Student: The target is a retropepsin domain-containing protein from Leucoagaricus sp. SymC.cos.

Target sequence: MATLRVIPVLINKVCEEEALLDSGSQIVSMSCEAASACKITWDPELTINMQSANGQITKTCSLAKNIPFIFGNVTIHLQVHVMEQAPYRVLLGRPCNVITESQITNSTEGHQFISITDPNTGEHVSLSTYL

Starting binder: QKYNDSSPFPPASSNKVAWSYIEYLALDEGNYSAENVKRLFKNATEEDIKALIEFIKKQKKKKKGKKAMYEFLDRALKRLEKLYEELFKQ

A model of the two together, with the target as the first chain:
Amino acid sequence: MATLRVIPVLINKVCEEEALLDSGSQIVSMSCEAASACKITWDPELTINMQSANGQITKTCSLAKNIPFIFGNVTIHLQVHVMEQAPYRVLLGRPCNVITESQITNSTEGHQFISITDPNTGEHVSLSTYL
Amino acid sequence: QKYNDSSPFPPASSNKVAWSYIEYLALDEGNYSAENVKRLFKNATEEDIKALIEFIKKQKKKKKGKKAMYEFLDRALKRLEKLYEELFKQ
């Protein structure tokens, strides 16, 4: 499994985080610790049941709705799945990639960039990714 | 703890959050179940869902030249129309 790269993001207008880019995930998620640090609150009774690849129900998480994420000059709002136990703070799954029509490019010098597009305005941003 | 109620579901004029619902509507039911979608739309009014339906239809017209995005929006629309029928036409 390749090491996932990160990008800088400002979450909920207050919290700078390095978000993991994971196109293998079906959701956008945050640990409880990261969500709390970003002053995000959620309804613990609004639970989402997630199923593992082996068919067992393995996770319940809470939903934090309509959280603004700022990527350079582009803001998108995301539904955040708050995980009580996660090996990461912030994970950006495939939904984020699709609505921003994201593209990865690699330079001959070994740098990697992600481009994203604001789906409402068409505004573009290109960000360096890191290990 | 009190639920963050800053924007549970926007009126039609606020399309800033519409995409955050569309992204999960477009997921396959095996990956994001119909029950999870109902929870995503908890407290949405009939008017909220009608407005989102119209927003998606408008975006589909704009994205006809982009096959992947058009199909994504079409999946989201079909799922949302099914939810609408289940919640308000029954």

The structures and binding effects we discuss may be plausible, but they are all computed rather than measured.

What does Ser20Glu do in the binder's first helix?

Tutor: It is predicted to bind far worse. Ser20 hydrogen-bonds to the target's Asn66 and Gln79 and lies against Leu78, whereas the mutant has no reliable placement on the target. Glutamate may be too long, or too costly to bury with its charge, in such close quarters.

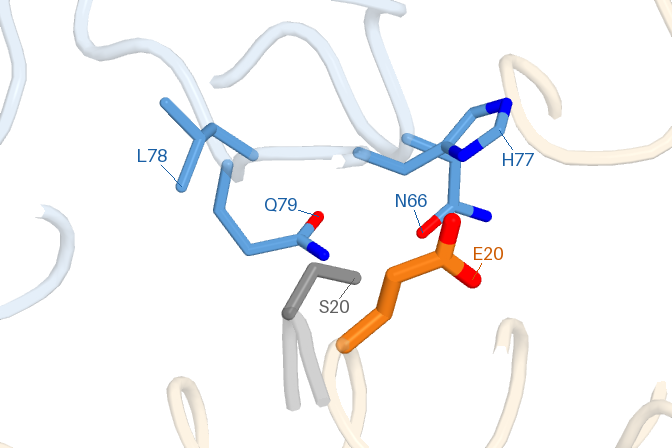
Ser20Glu near target Asn66, His77, Leu78 and Gln79, with the old side chain gray, the new one orange and target residues blue. Each close-up shows one of several predicted models, with close polar atoms joined by dashes; a bond that most other predictions lack is treated as absent in the text.

Student: And Ser20Ala?

Tutor: That ranks far higher and becomes the running best. Alanine gives up serine's hydrogen bonds and nestles against target His77, Leu78 and Gln79. The binder's Glu23 also gains contact with Leu78 and a hydrogen bond to the Gln79 backbone. A small nonpolar side chain probably lets the helix sit better on this strand than either polar one does.

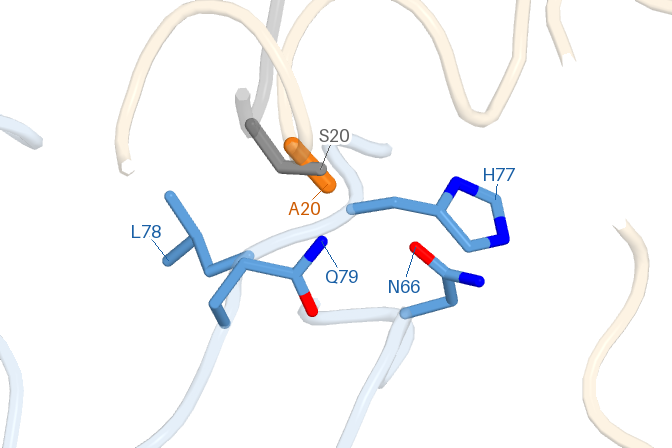
Ser20Ala beside target Asn66, His77, Leu78 and Gln79.

Student: With Ala20 in place, what about Asp5Ile in the binder's opening loop?

Tutor: This change is expected to hurt. Asp5 forms a salt bridge with target Lys65, while isoleucine rests against target Asp43 instead, and the binder shifts. Trading a charge pair for a hydrocarbon beside an acid is a likely cause.

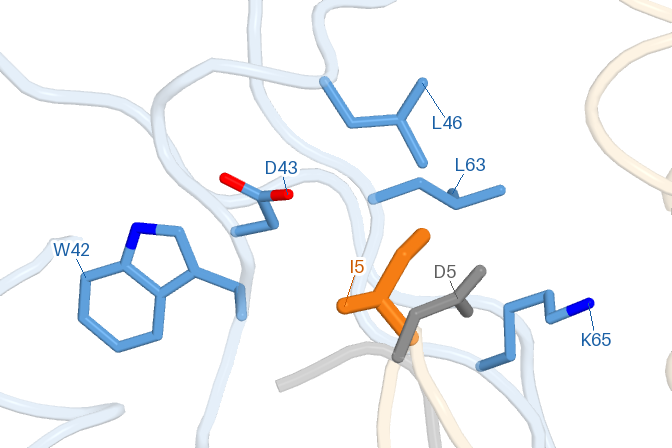
Asp5Ile near target Trp42, Asp43 and Lys65, with the old binder laid onto the new pose.

Student: How does Tyr24Gln in the first helix compare?

Tutor: It is inferior by the score. The tyrosine lies against target Leu63 and His81, but glutamine contacts Gln79 instead, and the binder's Glu23 loses touch with target Leu78 and Ile99. A flexible amide seems a poor substitute for a broad ring here.

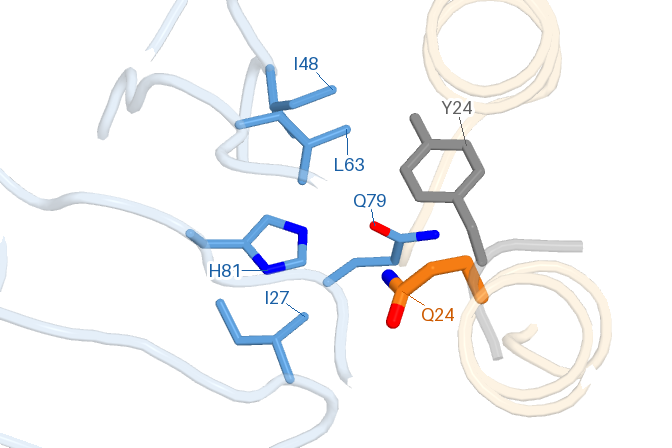
Tyr24Gln among target Leu63, Gln79 and His81.

Student: Suppose we combine Asn31Gln/Phe55Met.

Tutor: The pair ranks much lower. The binder adopts a different pose, in which loop residue 31 moves from target Ile27 to His77, and residue 55, in the third helix, loses its faint contact with target Asn120. These contacts don't reveal why it moves or which change is responsible.

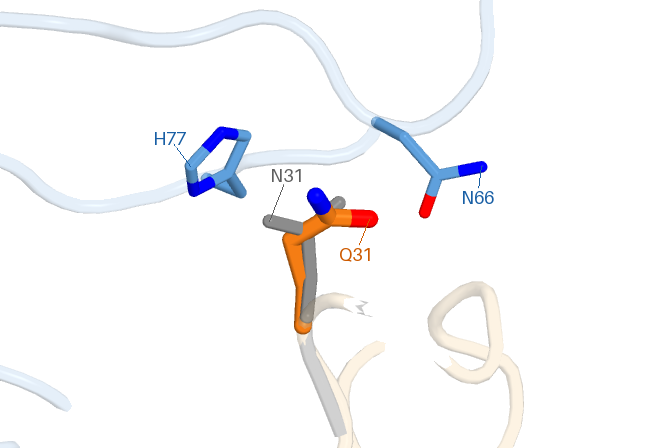
Asn31Gln with target Asn66 and His77, the old binder laid onto the new pose.

Student: What happens with Glu23Arg/Tyr24Phe?

Tutor: It is predicted to be very harmful, and no dependable pose emerges. In the running best, Glu23 fits among target Leu78, Pro95 and Ile99 and hydrogen-bonds to the Gln79 backbone, while Tyr24 covers Leu63 and His81. A long, positive arginine might disrupt that fit, but the tyrosine's hydroxyl disappears at the same time.

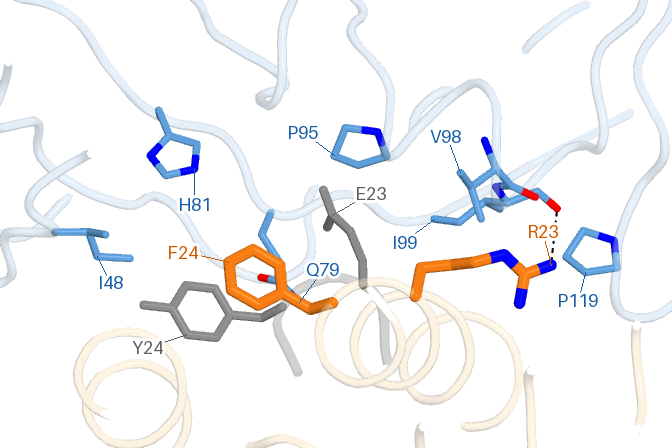
Glu23Arg/Tyr24Phe near target Gln79, His81, Pro95 and Ile99.

Student: And Asn36Phe/Phe72Leu, in the second and fourth helices?

Tutor: This mutant is predicted to bind much worse. Asn36 contacts target Leu46 and hydrogen-bonds to the Thr47 backbone, and Phe72 covers the hydrophobic Pro95, Val98 and Ile99. After the changes the binder docks differently, with Phe36 on Ile99 and Pro119, and Leu72 on Leu46. Adding one ring and removing another may draw the wrong part of the binder to that hydrophobic patch.

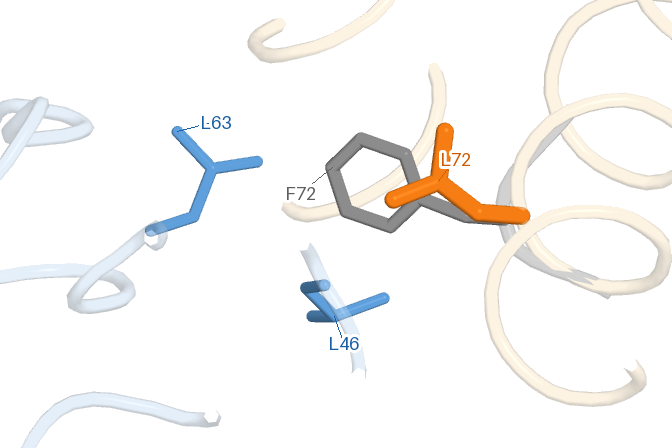
Phe72Leu with target Leu46 and Leu63, the old binder laid onto the new pose.

Student: How about Glu23Lys/Phe72His?

Tutor: It is far inferior by the score, and its placement is uncertain. Both original residues touch target Pro95 and Ile99, so the pair brings a positive charge and a more polar ring to one nonpolar surface. Either could be the trouble.

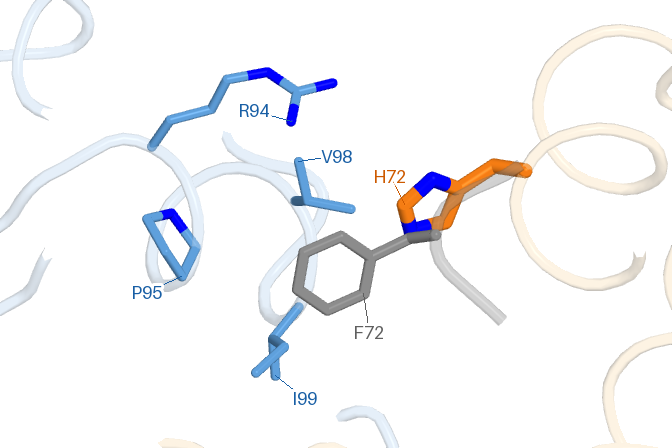
Phe72His near target Pro95, Val98 and Ile99, with the mutant laid onto the earlier design's pose.

Student: What do the predictions say of Glu23Gln/Lys62Arg?

Tutor: The pair is expected to help, so both changes join the running best. Gln23 keeps the hydrogen bond to the target's Gln79 backbone and the contacts with Leu78 and Ile99. In the third helix, Lys62 has no lasting contact, whereas arginine just reaches target Pro119 and Asn120. Removing a charge from a largely nonpolar spot is a plausible benefit, though arginine may contribute too.

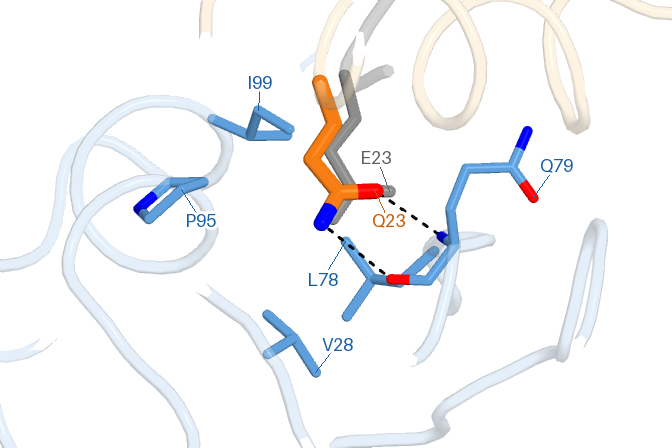
Glu23Gln among target Leu78, Gln79, Pro95 and Ile99.

Student: Building on that, what does Ser7Thr/Asn31Leu do?

Tutor: It ranks far lower. Loop residue 7 loses its light touch on target Lys65, and residue 31 moves from target Ile27 to Gln26. The binder shifts, parting its Tyr3 from target Trp42 and Pro44, and its Val17 from His77. Those losses may matter, but I can't assign them to either change.

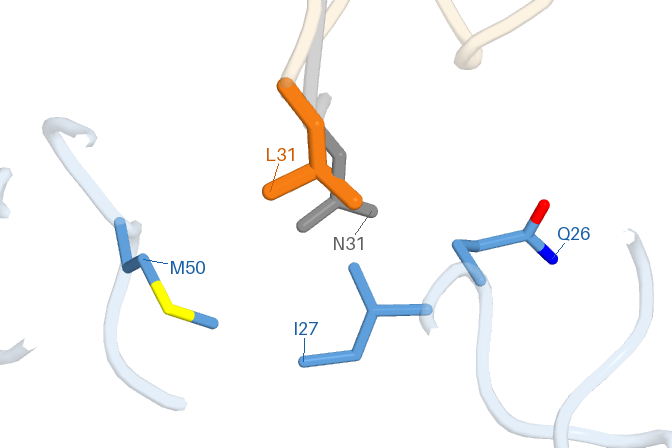
Asn31Leu near target Gln26, Ile27 and Met50.

Student: And Lys16Asn/Leu40Phe?

Tutor: This one is predicted to bind better and takes over as the running best. In the first helix, Asn16 stays against target His77, giving up a backbone hydrogen bond there but making a hydrogen bond to Asn120. In the second, Leu40 contacts only target Lys65, while phenylalanine spans Leu63, Lys65 and Gln79. The binder's Arg62 also gains a hydrogen bond to the target's Pro119 backbone. Fuller packing and new polar contacts could both be helping.

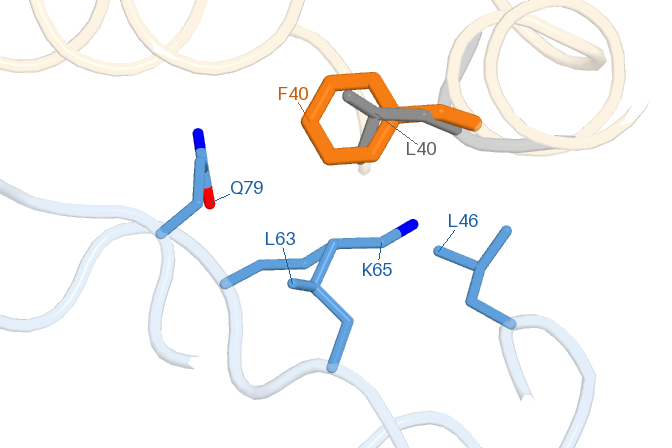
Leu40Phe beside target Leu63, Lys65 and Gln79.

Student: From there, how does Asn36Thr fare?

Tutor: It is expected to hurt badly. By now Asn36 only brushes target Leu46, Thr47 and Ile48, and threonine brushes Ile48 alone, which hardly explains so large a drop. Threonine's branching near the backbone may disturb the second helix. Elsewhere, the binder's Val17 and Ala20 lose contact with target Asn66 and Leu78, respectively.

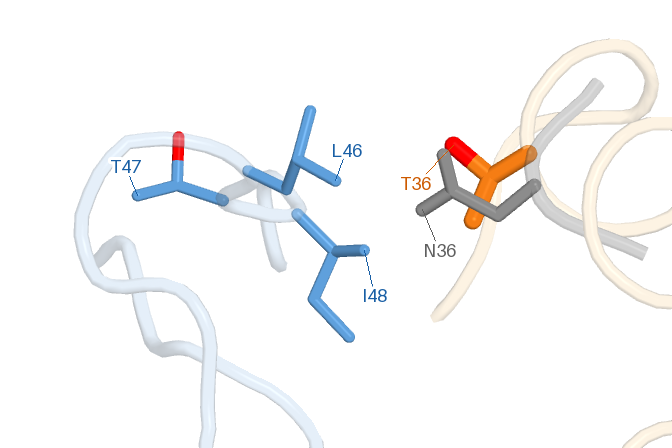
Asn36Thr near target Leu46, Thr47 and Ile48.

Student: What about Ser6Gly/Met69Lys?

Tutor: That is predicted to be harmful. Loop residue 6 has no persistent target contact in either form. Met69, in the fourth helix, lies on target Val98, Ile99 and Glu101, while lysine makes only a salt bridge with Glu101. The binder's Trp19 also comes off Ile99. The charge pair may not repay the lost hydrophobic contact, although the glycine isn't ruled out.

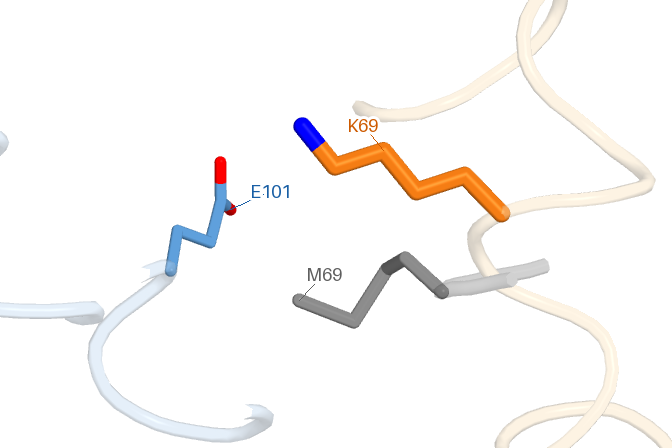
Met69Lys with target Glu101, the old binder laid onto the new pose.

Student: And Tyr24Phe/Lys42Ser?

Tutor: It ranks lower. Phenylalanine retains tyrosine's contact with target Leu63 but not with Gln79, and serine at loop position 42 cannot keep lysine's salt bridge to target Glu45. Either loss could account for the result.

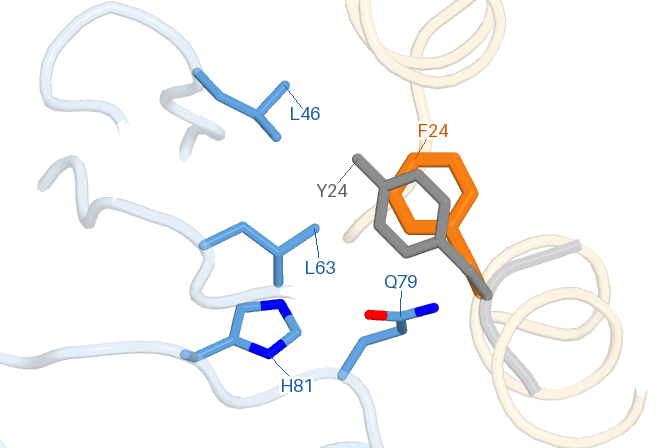
Tyr24Phe near target Leu63, Gln79 and His81.

Student: Does Lys2Arg make a difference?

Tutor: It is predicted to be harmless but no improvement, so the running best stands. Neither side chain steadily touches the target, and the charge stays the same.

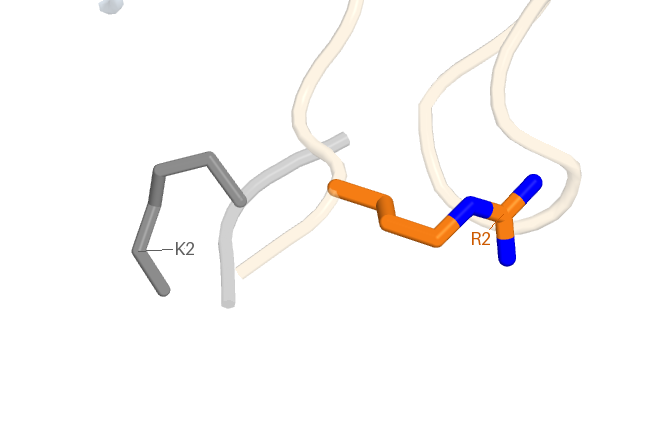
Lys2Arg, with the old binder laid onto the new pose and no target residue close enough to draw.

Student: What about Asn31Leu by itself?

Tutor: It ranks about level and isn't kept. Leucine exchanges asparagine's contact with target Ile27 for Gln26 and Ile48, plus a backbone-to-backbone hydrogen bond with Asn49, while the binder's Asp28 lets go of Gln26. Gains and losses seem to cancel. This casts suspicion on Ser7Thr in the earlier pair, though the running best has changed since then.

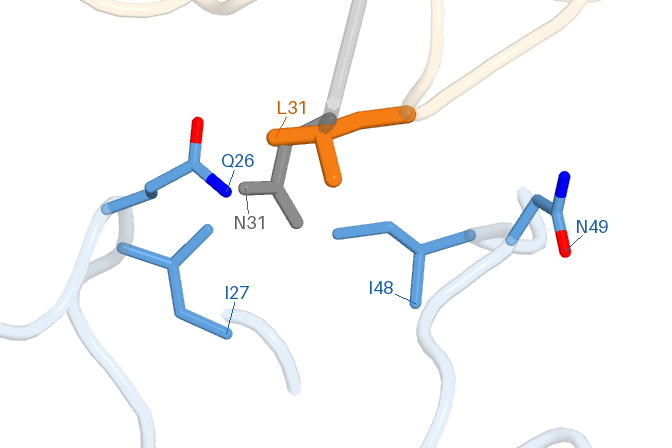
Asn31Leu among target Gln26, Ile27, Ile48 and Asn49.

Student: How does Ser6Gly/Ala68Glu do?

Tutor: By the score it is roughly equal, so neither change carries forward. Residue 6 still makes no steady contact. Ala68, in the fourth helix, grazes target Arg94 and Val98, and glutamate rests on Val98 and forms a salt bridge with Arg94. That bridge may only offset the cost of shedding water. Since Gly6 is tolerated here, Met69Lys looks the likelier cause of the earlier drop.

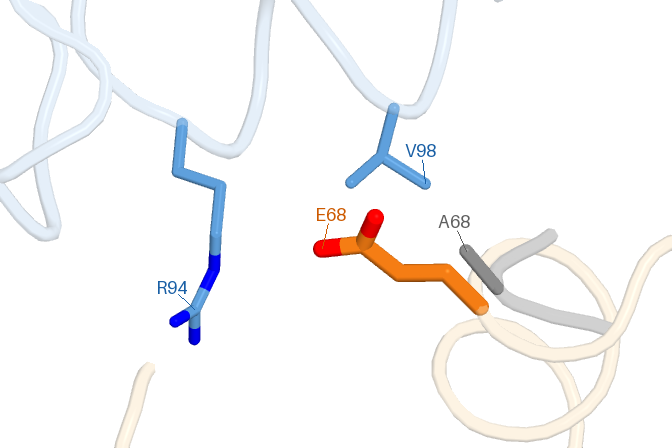
Ala68Glu beside target Arg94 and Val98.

Student: And Pro8Lys/Asn31Leu?

Tutor: It ranks much the same as the running best, which stays. Loop residue 8 has no regular target contact before or after. Leu31 again leaves target Ile27 and bonds through its backbone to Asn49, this time touching Gln26 and Met50. Rearranging these contacts appears to gain nothing overall.

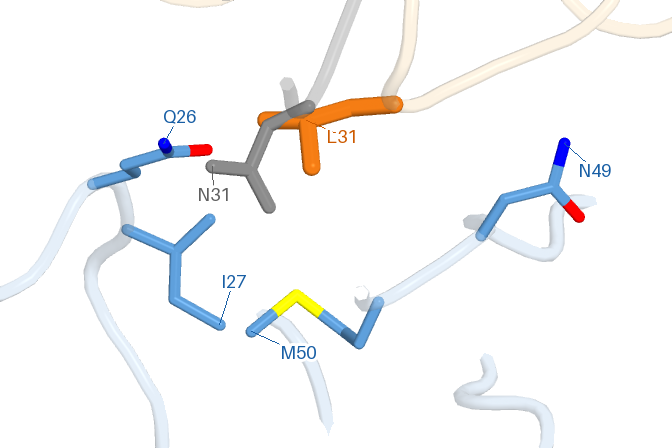
Asn31Leu near target Gln26, Ile27, Asn49 and Met50.

Student: What does Gln23Lys/Arg62Glu do?

Tutor: It is predicted to bind far worse, with no trustworthy pose. The changes replace Gln23, which fits against target Leu78, Gln79 and Ile99, and Arg62, which hydrogen-bonds to the backbone of target Pro119 and Asn120. Glutamate cannot donate such bonds. Also, every mutant with a positive residue 23 lacks a reliable pose, which suggests a poor fit there, although each carries a second change.

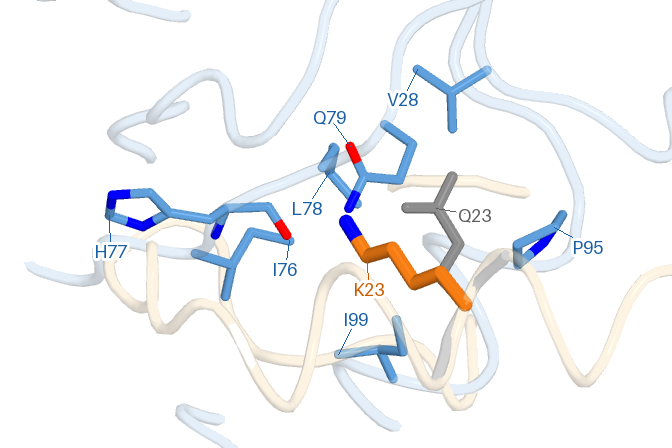
Gln23Lys near target Leu78, Gln79, Pro95 and Ile99, with the mutant laid onto the earlier design's pose.

Student: Which design comes out best overall?

Tutor: The one carrying Lys16Asn/Ser20Ala/Glu23Gln/Leu40Phe/Lys62Arg. It ranks far higher than the start, and its interface is predicted with confidence.

Final binder: QKYNDSSPFPPASSNNVAWAYIQYLALDEGNYSAENVKRFFKNATEEDIKALIEFIKKQKKRKKGKKAMYEFLDRALKRLEKLYEELFKQ

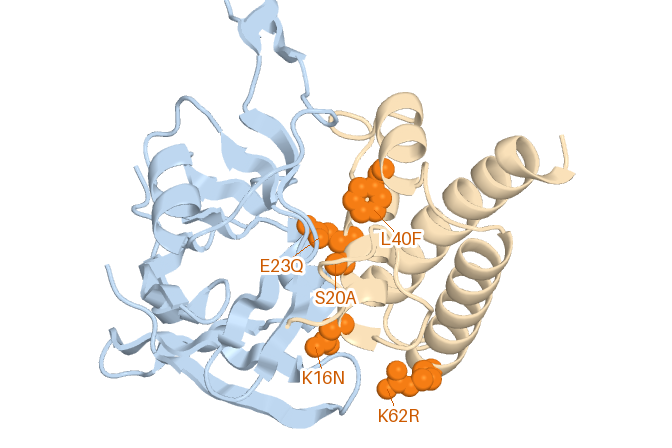
The whole final complex, with the target pale blue, the binder pale orange and the side chains that differ from the start as orange spheres.

Student: So what does this target want from a binder?

Tutor: The predictions favor a helix lying close along target His77, Leu78 and Gln79, with a small nonpolar residue at binder position 20, the clearest single gain. The best design has a neutral amide at 23 bonding to the Gln79 backbone, and aromatic rings at 24 and 40 over Leu63 and Gln79. The binder's Trp19, Met69 and Phe72 together cover the target's hydrophobic Pro95, Val98 and Ile99.

Around these, the binder's Asn16, Trp19 and Arg62 hydrogen-bond to the target loop at Pro119 and Asn120. Its Lys42 pairs with target Glu45, and its Lys63 and Lys66 with Glu101. Support for the residues at 16, 23, 40 and 62 comes only from paired changes.

The predictions argue against glutamate at binder position 20, isoleucine at 5, glutamine at 24 and threonine at 36. Less directly, they discourage a positive charge at 23 and giving up hydrophobic contact at 69 or 72. Extra contacts are not enough in themselves, since neither leucine at 31 nor a new salt bridge from 68 brings a predicted gain.